The target is a DUF2087 domain-containing protein from Dermacoccaceae, possibly a single domain of it, with the sequence: MTTPLERIVRREPRLATFVHDGRLTRIPRRPAVAAKLYAATAAELTPEVTMSETEINNLLRPIWSDVSTLRRALVDHGHLRRSADGSRYERSDSTGG

The starting binder is a nanobody, numbered sequentially along its chain: QVQLQESGGGLVQPGGSLRLSCAASGSTSDISTMGWYRQAPGKQRELVAAILIGGSTNYADSVKGRFTISRDNAKNTVYLQMNSLKPEDTAVYYCTARRFFAKSKYWGQGTQVTVSS

The two are predicted to dock like this:
């Protein structure tokens, strides 16, 4: 059926140039394009759902193999909130912050 | 430890408009989602609209295009603009707020909206 990456590209067609054989070949180097990837990726997350690190990693793995780098980028860009004790993650949608 | 105070409910004619407000007070840090549910007599409580801290919104199909949720993060206040009101919108409207990582929501006391001739 439709993969997470296929849905991400549908949301942001500009990302198609980074997809080869159904896989991202790299994270876009231009910050504005990378931000589009992160926002489209965050849209795959269900709001109000608390996830363990393992659970968020499993959701991200089909999108990019270096899941820790992608997860950290989502946190840094305000799309994912990490709990104070570091054990839990949740979609934050804090795009201005 | 979060209190929610609704206002703006009342009686309105079909086709009319109301604007609901809900102010959160108390320990309001880390509120991730605010929203509105409603419950008509004899019905189950249903989601009307929700808004995340960053502005992403979700609406029940029955209110799309007629209701607009908005949020003032500095005031910890959520608004529901209700246009083109119909008799089936008659219900008690409850404000909700949820902290990041919380298993449950905070609920207001509710405000009555009545749409009748």
């Amino acid at each position: 059926m439709t993969t997470p990456l296929e849905r991400i590209v549908r949301r942001e067609p500009r990302l198609a140039t980074f997809v080869h054989d159904g896989r991202l070949t790299r994270i876009p180097r231009r910050p504005a394009v990378a931000a589009k990837l992160y926002a489209a990726t965050a849209a795959e997350l269900t709001p109000e759902v608390t996830m363990s690190e393992t659970e968020i990693n499993n959701l991200l793995r089909p999108i990019w193999s270096d899941v820790s780098t992608l997860r950290r980028a989502l946190v840094d860009h305000g799309h994912l909130r990490r709990s104070a004790d570091g054990s839990r993650y949740e979609r934050s949608d804090s795009t201005g912050g | 430890q979060v209190q929610l105070q609704e206002s703006g409910g009342g009686l309105v004619q079909p086709g009319g408009s109301l604007r609901l407000s809900c102010a959160a007070s108390g320990s309001t840090s880390d509120i991730s989602t605010m929203g509105w549910y409603r419950q008509a007599p004899g019905k189950q409580r249903e989601l009307v609209a929700a808004i995340l801290i960053g502005g992403s919104t979700n609406y029940a199909d029955s209110v799309k295009g007629r209701f607009t949720i908005s949020r003032d993060n500095a005031k910890n206040t959520v608004y529901l603009q209700m246009n083109s009101l119909k008799p089936e919108d008659t219900a008690v409207y409850y404000c909700t707020a949820r902290r990041f990582f919380a298993k449950s929501k905070y609920w207001g006391q509710g405000t009555q909206v009545t749409v009748s001739s």

All structures and outcomes here are computational predictions, and none has been tested by experiment.

The first candidate makes the swap Leu52Asn in the binder's CDR2, with a strongly unfavorable effect on predicted binding. Leucine lies against the target's Pro47 and Asp93, whereas the asparagine variant cannot be placed on the target with confidence. A polar amide is presumably a poor substitute for hydrocarbon beside the proline ring. The starting design remains the reference, the best design so far.

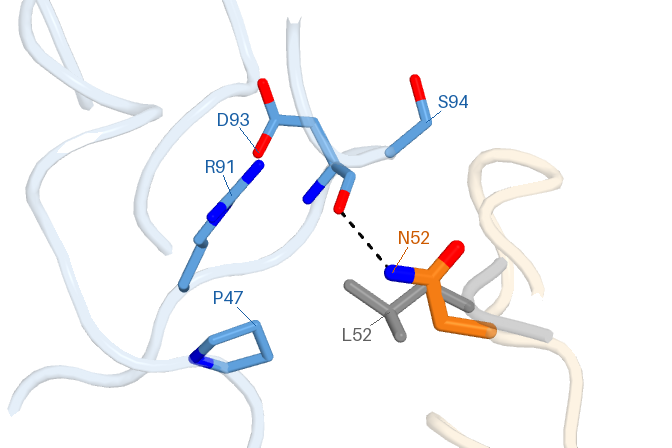
Leu52Asn near target Pro47, Arg91, Asp93 and Ser94, with the old side chain in gray, the new in orange and the target's residues in blue. Only one of the repeated predictions is pictured each time, with dashes for its possible hydrogen bonds; the text goes by what most predictions agree on, which may be fewer bonds.

With Ala50Leu and Ser56Tyr, both in CDR2, predicted affinity increases. Alanine makes no lasting contact, but the longer leucine reaches the target's Glu48. Tyrosine gives up serine's side-chain hydrogen bond to target Asp93, keeps the backbone one, and rests against Pro47 and Arg91. The added packing may outweigh the loss of the binder's Asp30 salt bridge to Arg81 and its Phe101 contact with Thr50, though neither swap can be credited alone. This candidate becomes the reference.

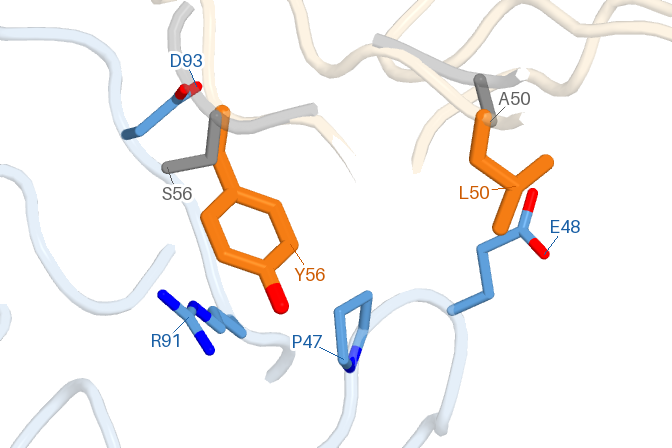
Ser56Tyr and Ala50Leu with target Pro47, Glu48, Arg91 and Asp93.

Carrying Leu52Tyr and, in CDR3, Phe100Gly, the nanobody is predicted to bind far more weakly than the reference. No reliable complex emerges. Tyrosine may be too bulky for leucine's place by target Pro47 and Asp93, while glycine removes the ring that covers Arg81 and Ser92. Either could be responsible, and both are discarded.

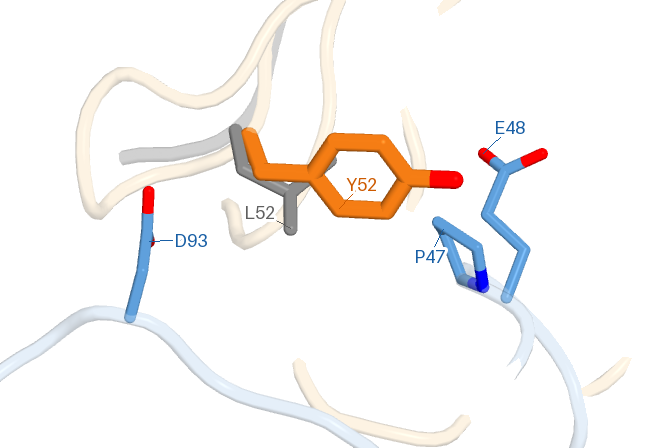
Leu52Tyr, laid onto the earlier design's pose, with target Pro47, Glu48 and Asp93.

The next candidate pairs Ile53Asn with Tyr56Ser in CDR2, and modelled affinity improves. Isoleucine's contact with target Ser94 disappears, and asparagine finds no steady partner. The restored serine trades tyrosine's packing for a side-chain hydrogen bond to Asp93, and the binder's Asp30 again pairs with Arg81. These recovered polar bonds may explain the gain, although the swaps are not separated. The new reference differs from the start by Ala50Leu and Ile53Asn.

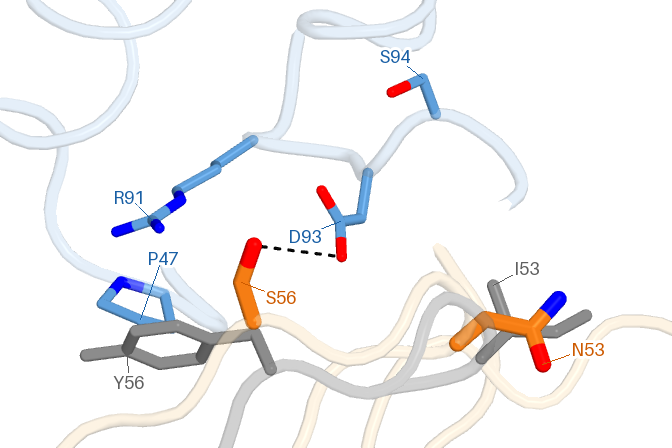
Tyr56Ser and Ile53Asn with target Pro47, Arg91, Asp93 and Ser94.

The complex bearing Arg98Asn and Phe100Trp in CDR3 is predicted to be much looser. Arginine lies along the target's Glu48, hydrogen-bonds to Thr50 and forms a salt bridge with Glu90; the short, neutral asparagine only grazes Glu48. Tryptophan keeps phenylalanine's contacts and adds Glu90, but the binder shifts and its Asp30 loses Arg81. Removing a positive charge between two glutamates is a plausible cause, though the larger ring may contribute. Neither swap is kept.

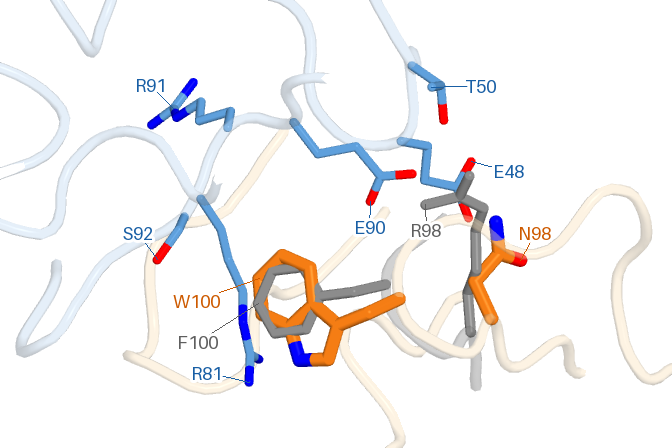
Phe100Trp and Arg98Asn with target Glu48, Thr50, Arg81, Glu90 and Ser92.

Gly54Asn in CDR2, together with Phe100Leu, is about neutral for predicted binding. Asparagine retains a backbone hydrogen bond to target Asp93 and also leans against it, while leucine covers Arg81 and Ser92, as phenylalanine does, plus Glu90. The binder's Tyr37 gains a hydrogen bond to Glu48, but its Thr33, Asp30 and Gly55 lose their bonds to Glu48, Arg81 and Asp93, respectively. An aliphatic residue thus seems acceptable at position 100, at least in this pairing. The reference stands.

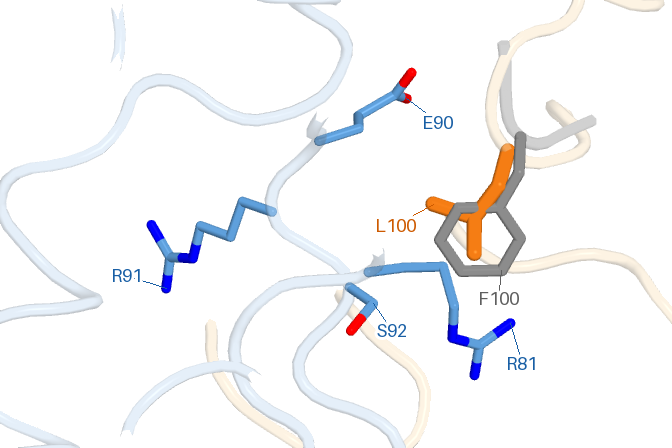
Phe100Leu with target Arg81, Glu90, Arg91 and Ser92.

The Asp30Gln variant, altered in CDR1, maintains its computed affinity. A hydrogen bond replaces the salt bridge to target Arg81, suggesting that a neutral polar partner serves this arginine about as well as a charged one. The reference keeps aspartate.

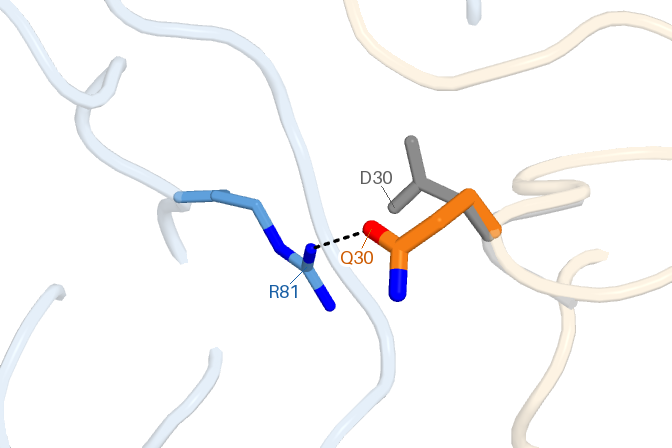
Asp30Gln with target Arg81.

Given Leu50Pro and Leu52Ser, the nanobody is expected to be a much weaker binder. In the reference both leucines touch target Pro47, with Leu50 also meeting Glu48 and Leu52 meeting Arg91 and Asp93. Proline makes no stable contact, and serine retains only Asp93, to which it hydrogen-bonds. The binder's Gly55 and Ser56 lose their backbone bonds to Asp93, and its Arg98 releases Thr50. The pair probably strips the nonpolar cover from Pro47, and proline may also distort the binder's strand. Both leucines stay.

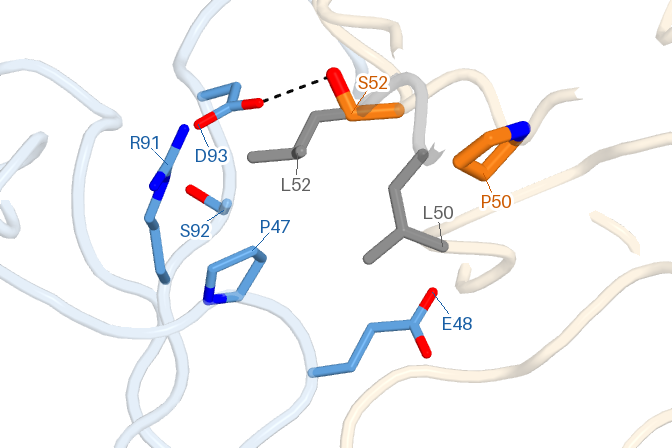
Leu52Ser and Leu50Pro with target Pro47, Glu48, Arg91 and Asp93.

For Asn58Lys in CDR2 combined with Phe100Asn, predicted affinity worsens. Lysine touches target Pro47 just as asparagine does. At position 100, the amide hydrogen-bonds to Arg81 and lies against it but no longer reaches Ser92. The binder's Leu52 and Ser56 gain some packing, while its Asp30 and Thr33 lose their bonds to Arg81 and Glu48. Reduced nonpolar surface at position 100 is a reasonable explanation, though lysine cannot be excluded. The candidate is set aside.

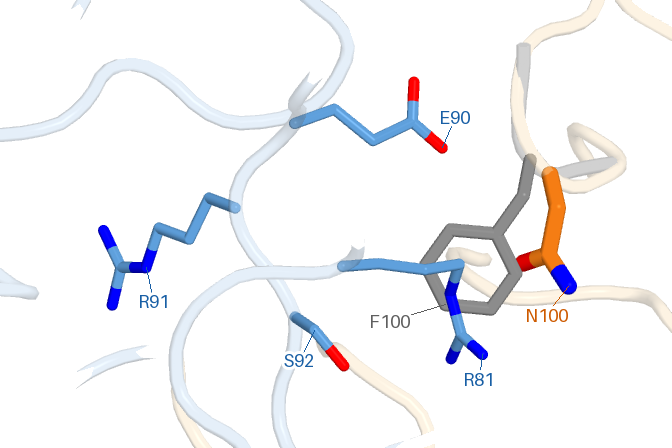
Phe100Asn with target Arg81, Glu90, Arg91 and Ser92.

With Lys105Tyr in CDR3, the modelled complex is looser than the reference. Lysine forms a salt bridge with target Glu48. Tyrosine hydrogen-bonds to that glutamate and rests against it, but brings no charge, and the binder's Arg98 loses its bond to Thr50. Charge pairing appears to matter more here than at position 30, and lysine is retained.

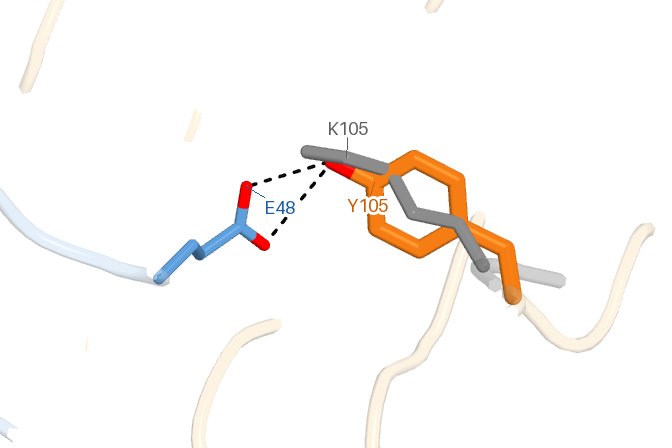
Lys105Tyr with target Glu48.

The effect of Thr33Arg in CDR1 with Gly54Ser is strongly unfavorable for predicted binding. Threonine sits against target Glu48 and hydrogen-bonds to it, and glycine's backbone bonds to Asp93, but the variant has no dependable binding position. Since position 54 accommodates asparagine in an earlier candidate, suspicion falls on arginine, which may be too long despite its complementary charge. Neither swap is isolated, and neither is adopted.

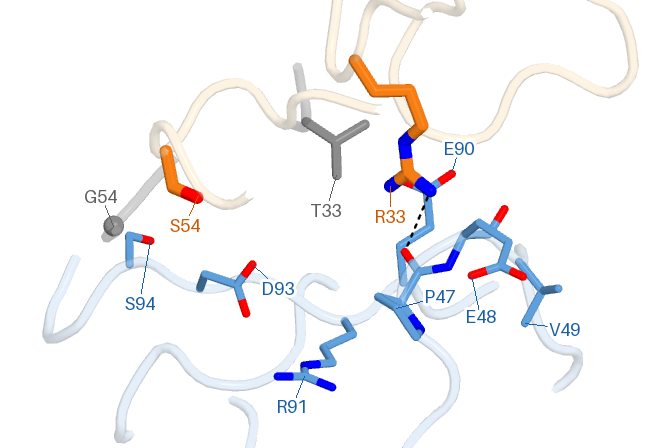
Thr33Arg and Gly54Ser with target Pro47, Glu48, Glu90 and Asp93.

The predicted affinity of the Phe100Gln and Phe101Gln variant decreases sharply, and its placement on the target is uncertain. In the reference, the binder's Phe101 nestles among target Thr50, Arg81, Arg82, Ser83, Arg88, Tyr89 and Glu90, with a backbone hydrogen bond to Glu90, while Phe100 covers Arg81 and Ser92. Flexible amides probably cannot reproduce the fit of flat rings against these strands and the hydrocarbon stems of their charged residues. Both phenylalanines remain.

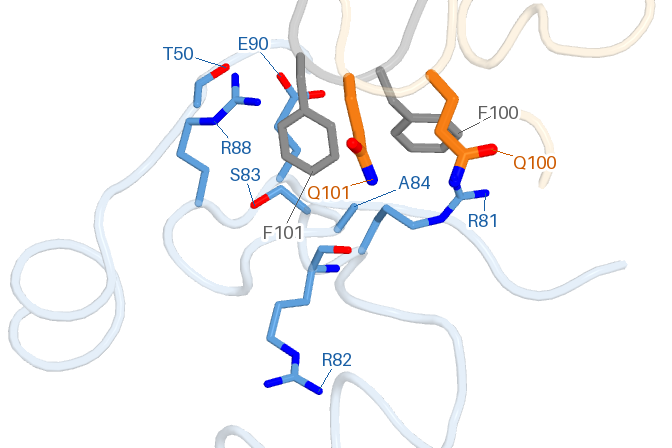
Phe101Gln and Phe100Gln, laid onto the earlier design's pose, with target Thr50, Arg81, Arg82, Ser83, Arg88 and Glu90.

Carrying Asn58Tyr, the nanobody is predicted to bind about as well as the reference. Both side chains touch target Pro47, and the binder's Leu52 and Ser56 pick up contacts with Ser92 and Asp93 without evident benefit. Position 58 seems to have room for a ring but no need of one, and the reference is unchanged.

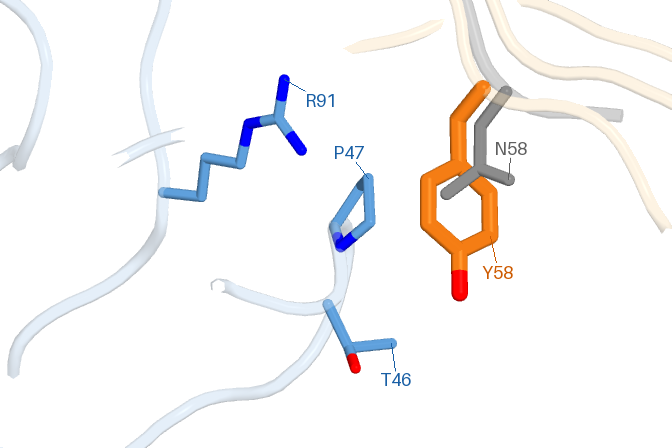
Asn58Tyr with target Thr46, Pro47 and Arg91.

A further candidate introduces Phe101Tyr, and computed affinity worsens greatly. Although the swap adds only a hydroxyl, no trustworthy complex results. The site among target residues Arg81 to Ser83 and Arg88 to Glu90 may lack the space or the hydrogen-bonding partner that this group needs. Aromatic character alone appears insufficient, and phenylalanine stays.

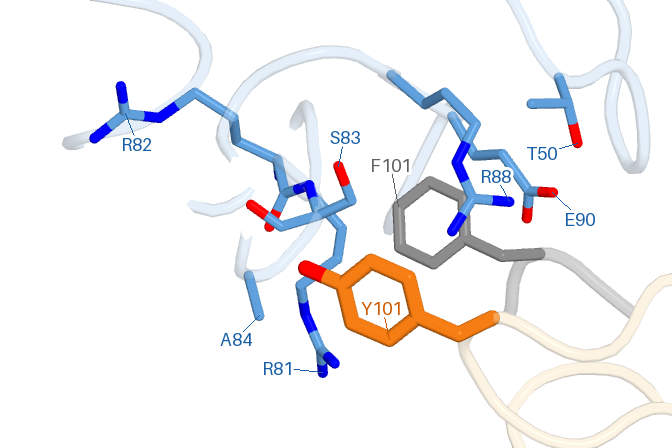
Phe101Tyr, laid onto the earlier design's pose, with target Thr50, Arg81, Ser83, Arg88 and Glu90.

The complex containing Leu52Ile and Gly54Leu is expected to be looser. Isoleucine preserves leucine's contacts with target Pro47, Arg91 and Asp93 and adds Ser92, to which the binder's Asn53 now hydrogen-bonds. Leu54, however, only brushes Asp93, and the backbone bonds to that residue from positions 54 and 55 are gone. Disturbance of the loop around the aspartate may be the cost, though either swap could cause it. Both are dropped.

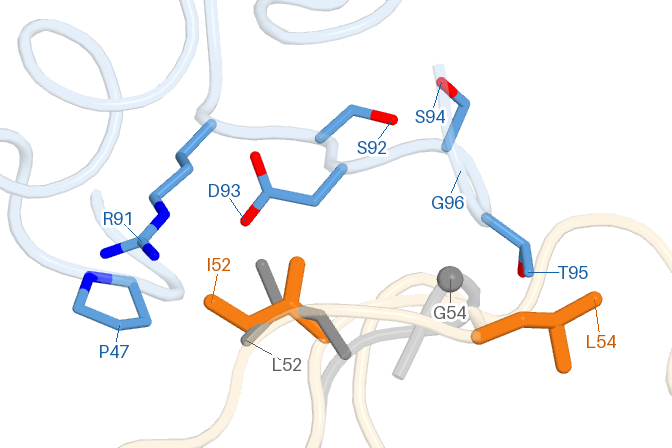
Leu52Ile and Gly54Leu with target Pro47, Arg91, Ser92, Asp93 and Ser94.

Ser56Arg has an essentially neutral effect on modelled binding. The backbone bond to target Asp93 persists, and serine's side-chain hydrogen bond gives way to a salt bridge and packing with the same residue. The cost of ordering and desolvating a long charged side chain may cancel that benefit. Serine remains in the reference.

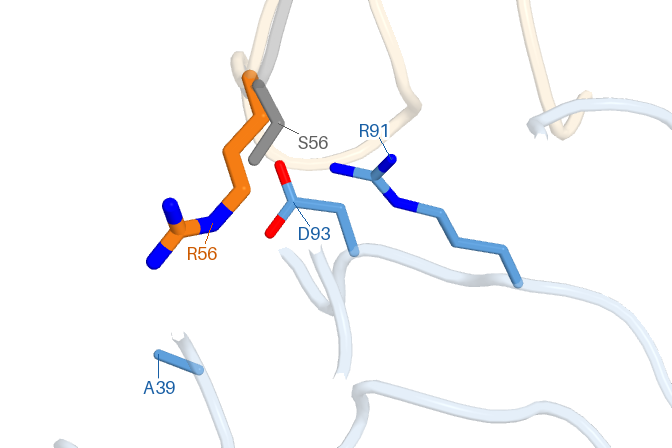
Ser56Arg with target Ala39, Arg91 and Asp93.

In the variant with Leu50Gly and Leu52Ile, predicted affinity falls steeply. Glycine cannot reach target Pro47 or Glu48, and isoleucine keeps Pro47 and Asp93 but not Arg91. The binder's Gly55 and Arg98 also lose their hydrogen bonds to Asp93 and Thr50. As with proline, losing leucine's bulk at position 50 is a likely factor, but isoleucine is present in the weakened Gly54Leu candidate too and may share the blame. The reference holds.

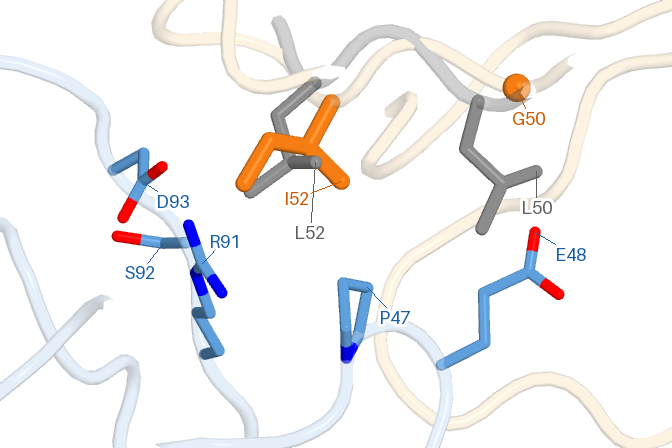
Leu52Ile and Leu50Gly with target Pro47, Glu48, Arg91 and Asp93.

With Ser32Lys in CDR1, the nanobody is predicted to be a far weaker binder. Serine scarcely meets target Glu90, whereas lysine forms a salt bridge with it and hydrogen-bonds to the backbones of Pro47 and Arg91. These contacts do not explain the result, although burying a charge close to the binder's Arg98 might be costly. The swap is not carried forward.

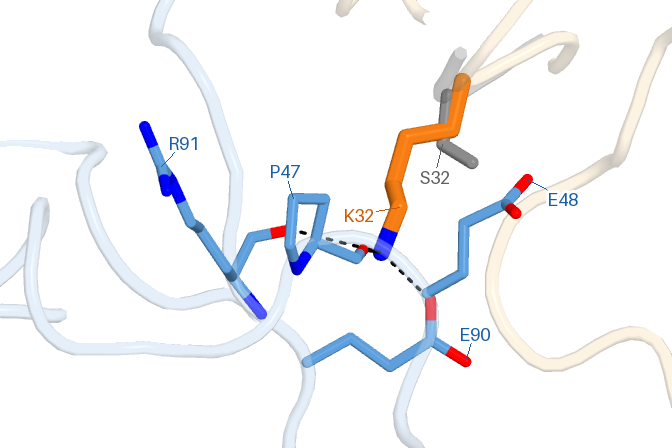
Ser32Lys with target Pro47, Glu48, Glu90 and Arg91.

For Gly55Thr in CDR2, predicted affinity improves. Threonine keeps glycine's backbone hydrogen bond to target Asp93, and the new contacts arise at neighboring binder residues: Asn53 hydrogen-bonds to Ser92, and Ser56 settles against Asp93. The branched side chain may steady the loop in a suitable shape, though these same contacts also appear separately in candidates that do not improve. This candidate becomes the reference.

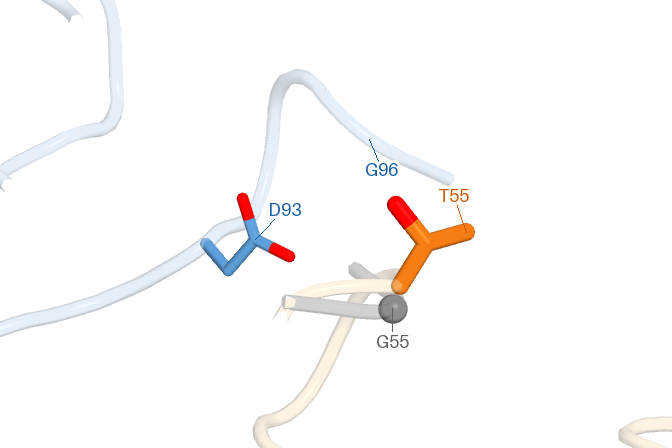
Gly55Thr with target Asp93 and Gly96.

The best design overall carries Ala50Leu, Ile53Asn and Gly55Thr, and is predicted to bind far better than the start, with a confidently modelled interface. Its sequence is: QVQLQESGGGLVQPGGSLRLSCAASGSTSDISTMGWYRQAPGKQRELVALILNGTSTNYADSVKGRFTISRDNAKNTVYLQMNSLKPEDTAVYYCTARRFFAKSKYWGQGTQVTVSS

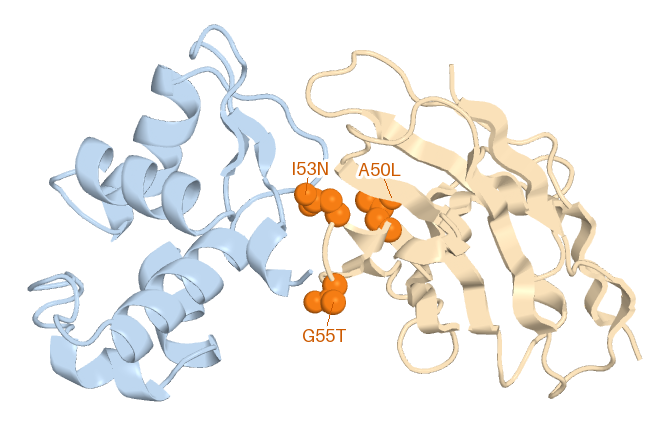
The final complex, with the target in pale blue, the binder in pale orange and the side chains that differ from the start as orange spheres.

Against this target, the predictions favor a binder that combines closely fitted nonpolar side chains with polar bonds to the acidic residues. In CDR3, they favor phenylalanine at position 101, against the target's strands from Arg81 to Glu90, and a sizeable hydrophobic residue at 100, over Arg81 and Ser92. The target's Glu48 and Glu90 are best met by the binder's Lys105 and Arg98, with the compact Thr33 also bonding to Glu48. In CDR2, leucines are preferred at 50 and 52, around target Pro47 and Glu48, followed by a loop of Asn53, Gly54, Thr55 and Ser56 that hydrogen-bonds to Asp93, largely through its backbone. Binder positions 30, 56 and 58 accept the polar or charged alternatives tried singly.

The predictions argue most directly against asparagine at binder position 52, tyrosine at 101 or 105, and lysine at 32. Paired swaps also caution against shrinking Leu50, neutralizing Arg98, making position 100 small or polar, and placing arginine at 33 or leucine at 54. An added salt bridge does not by itself raise predicted affinity here, and the favored designs preserve both the fit of the nonpolar residues and the backbone bonds around the target's Asp93.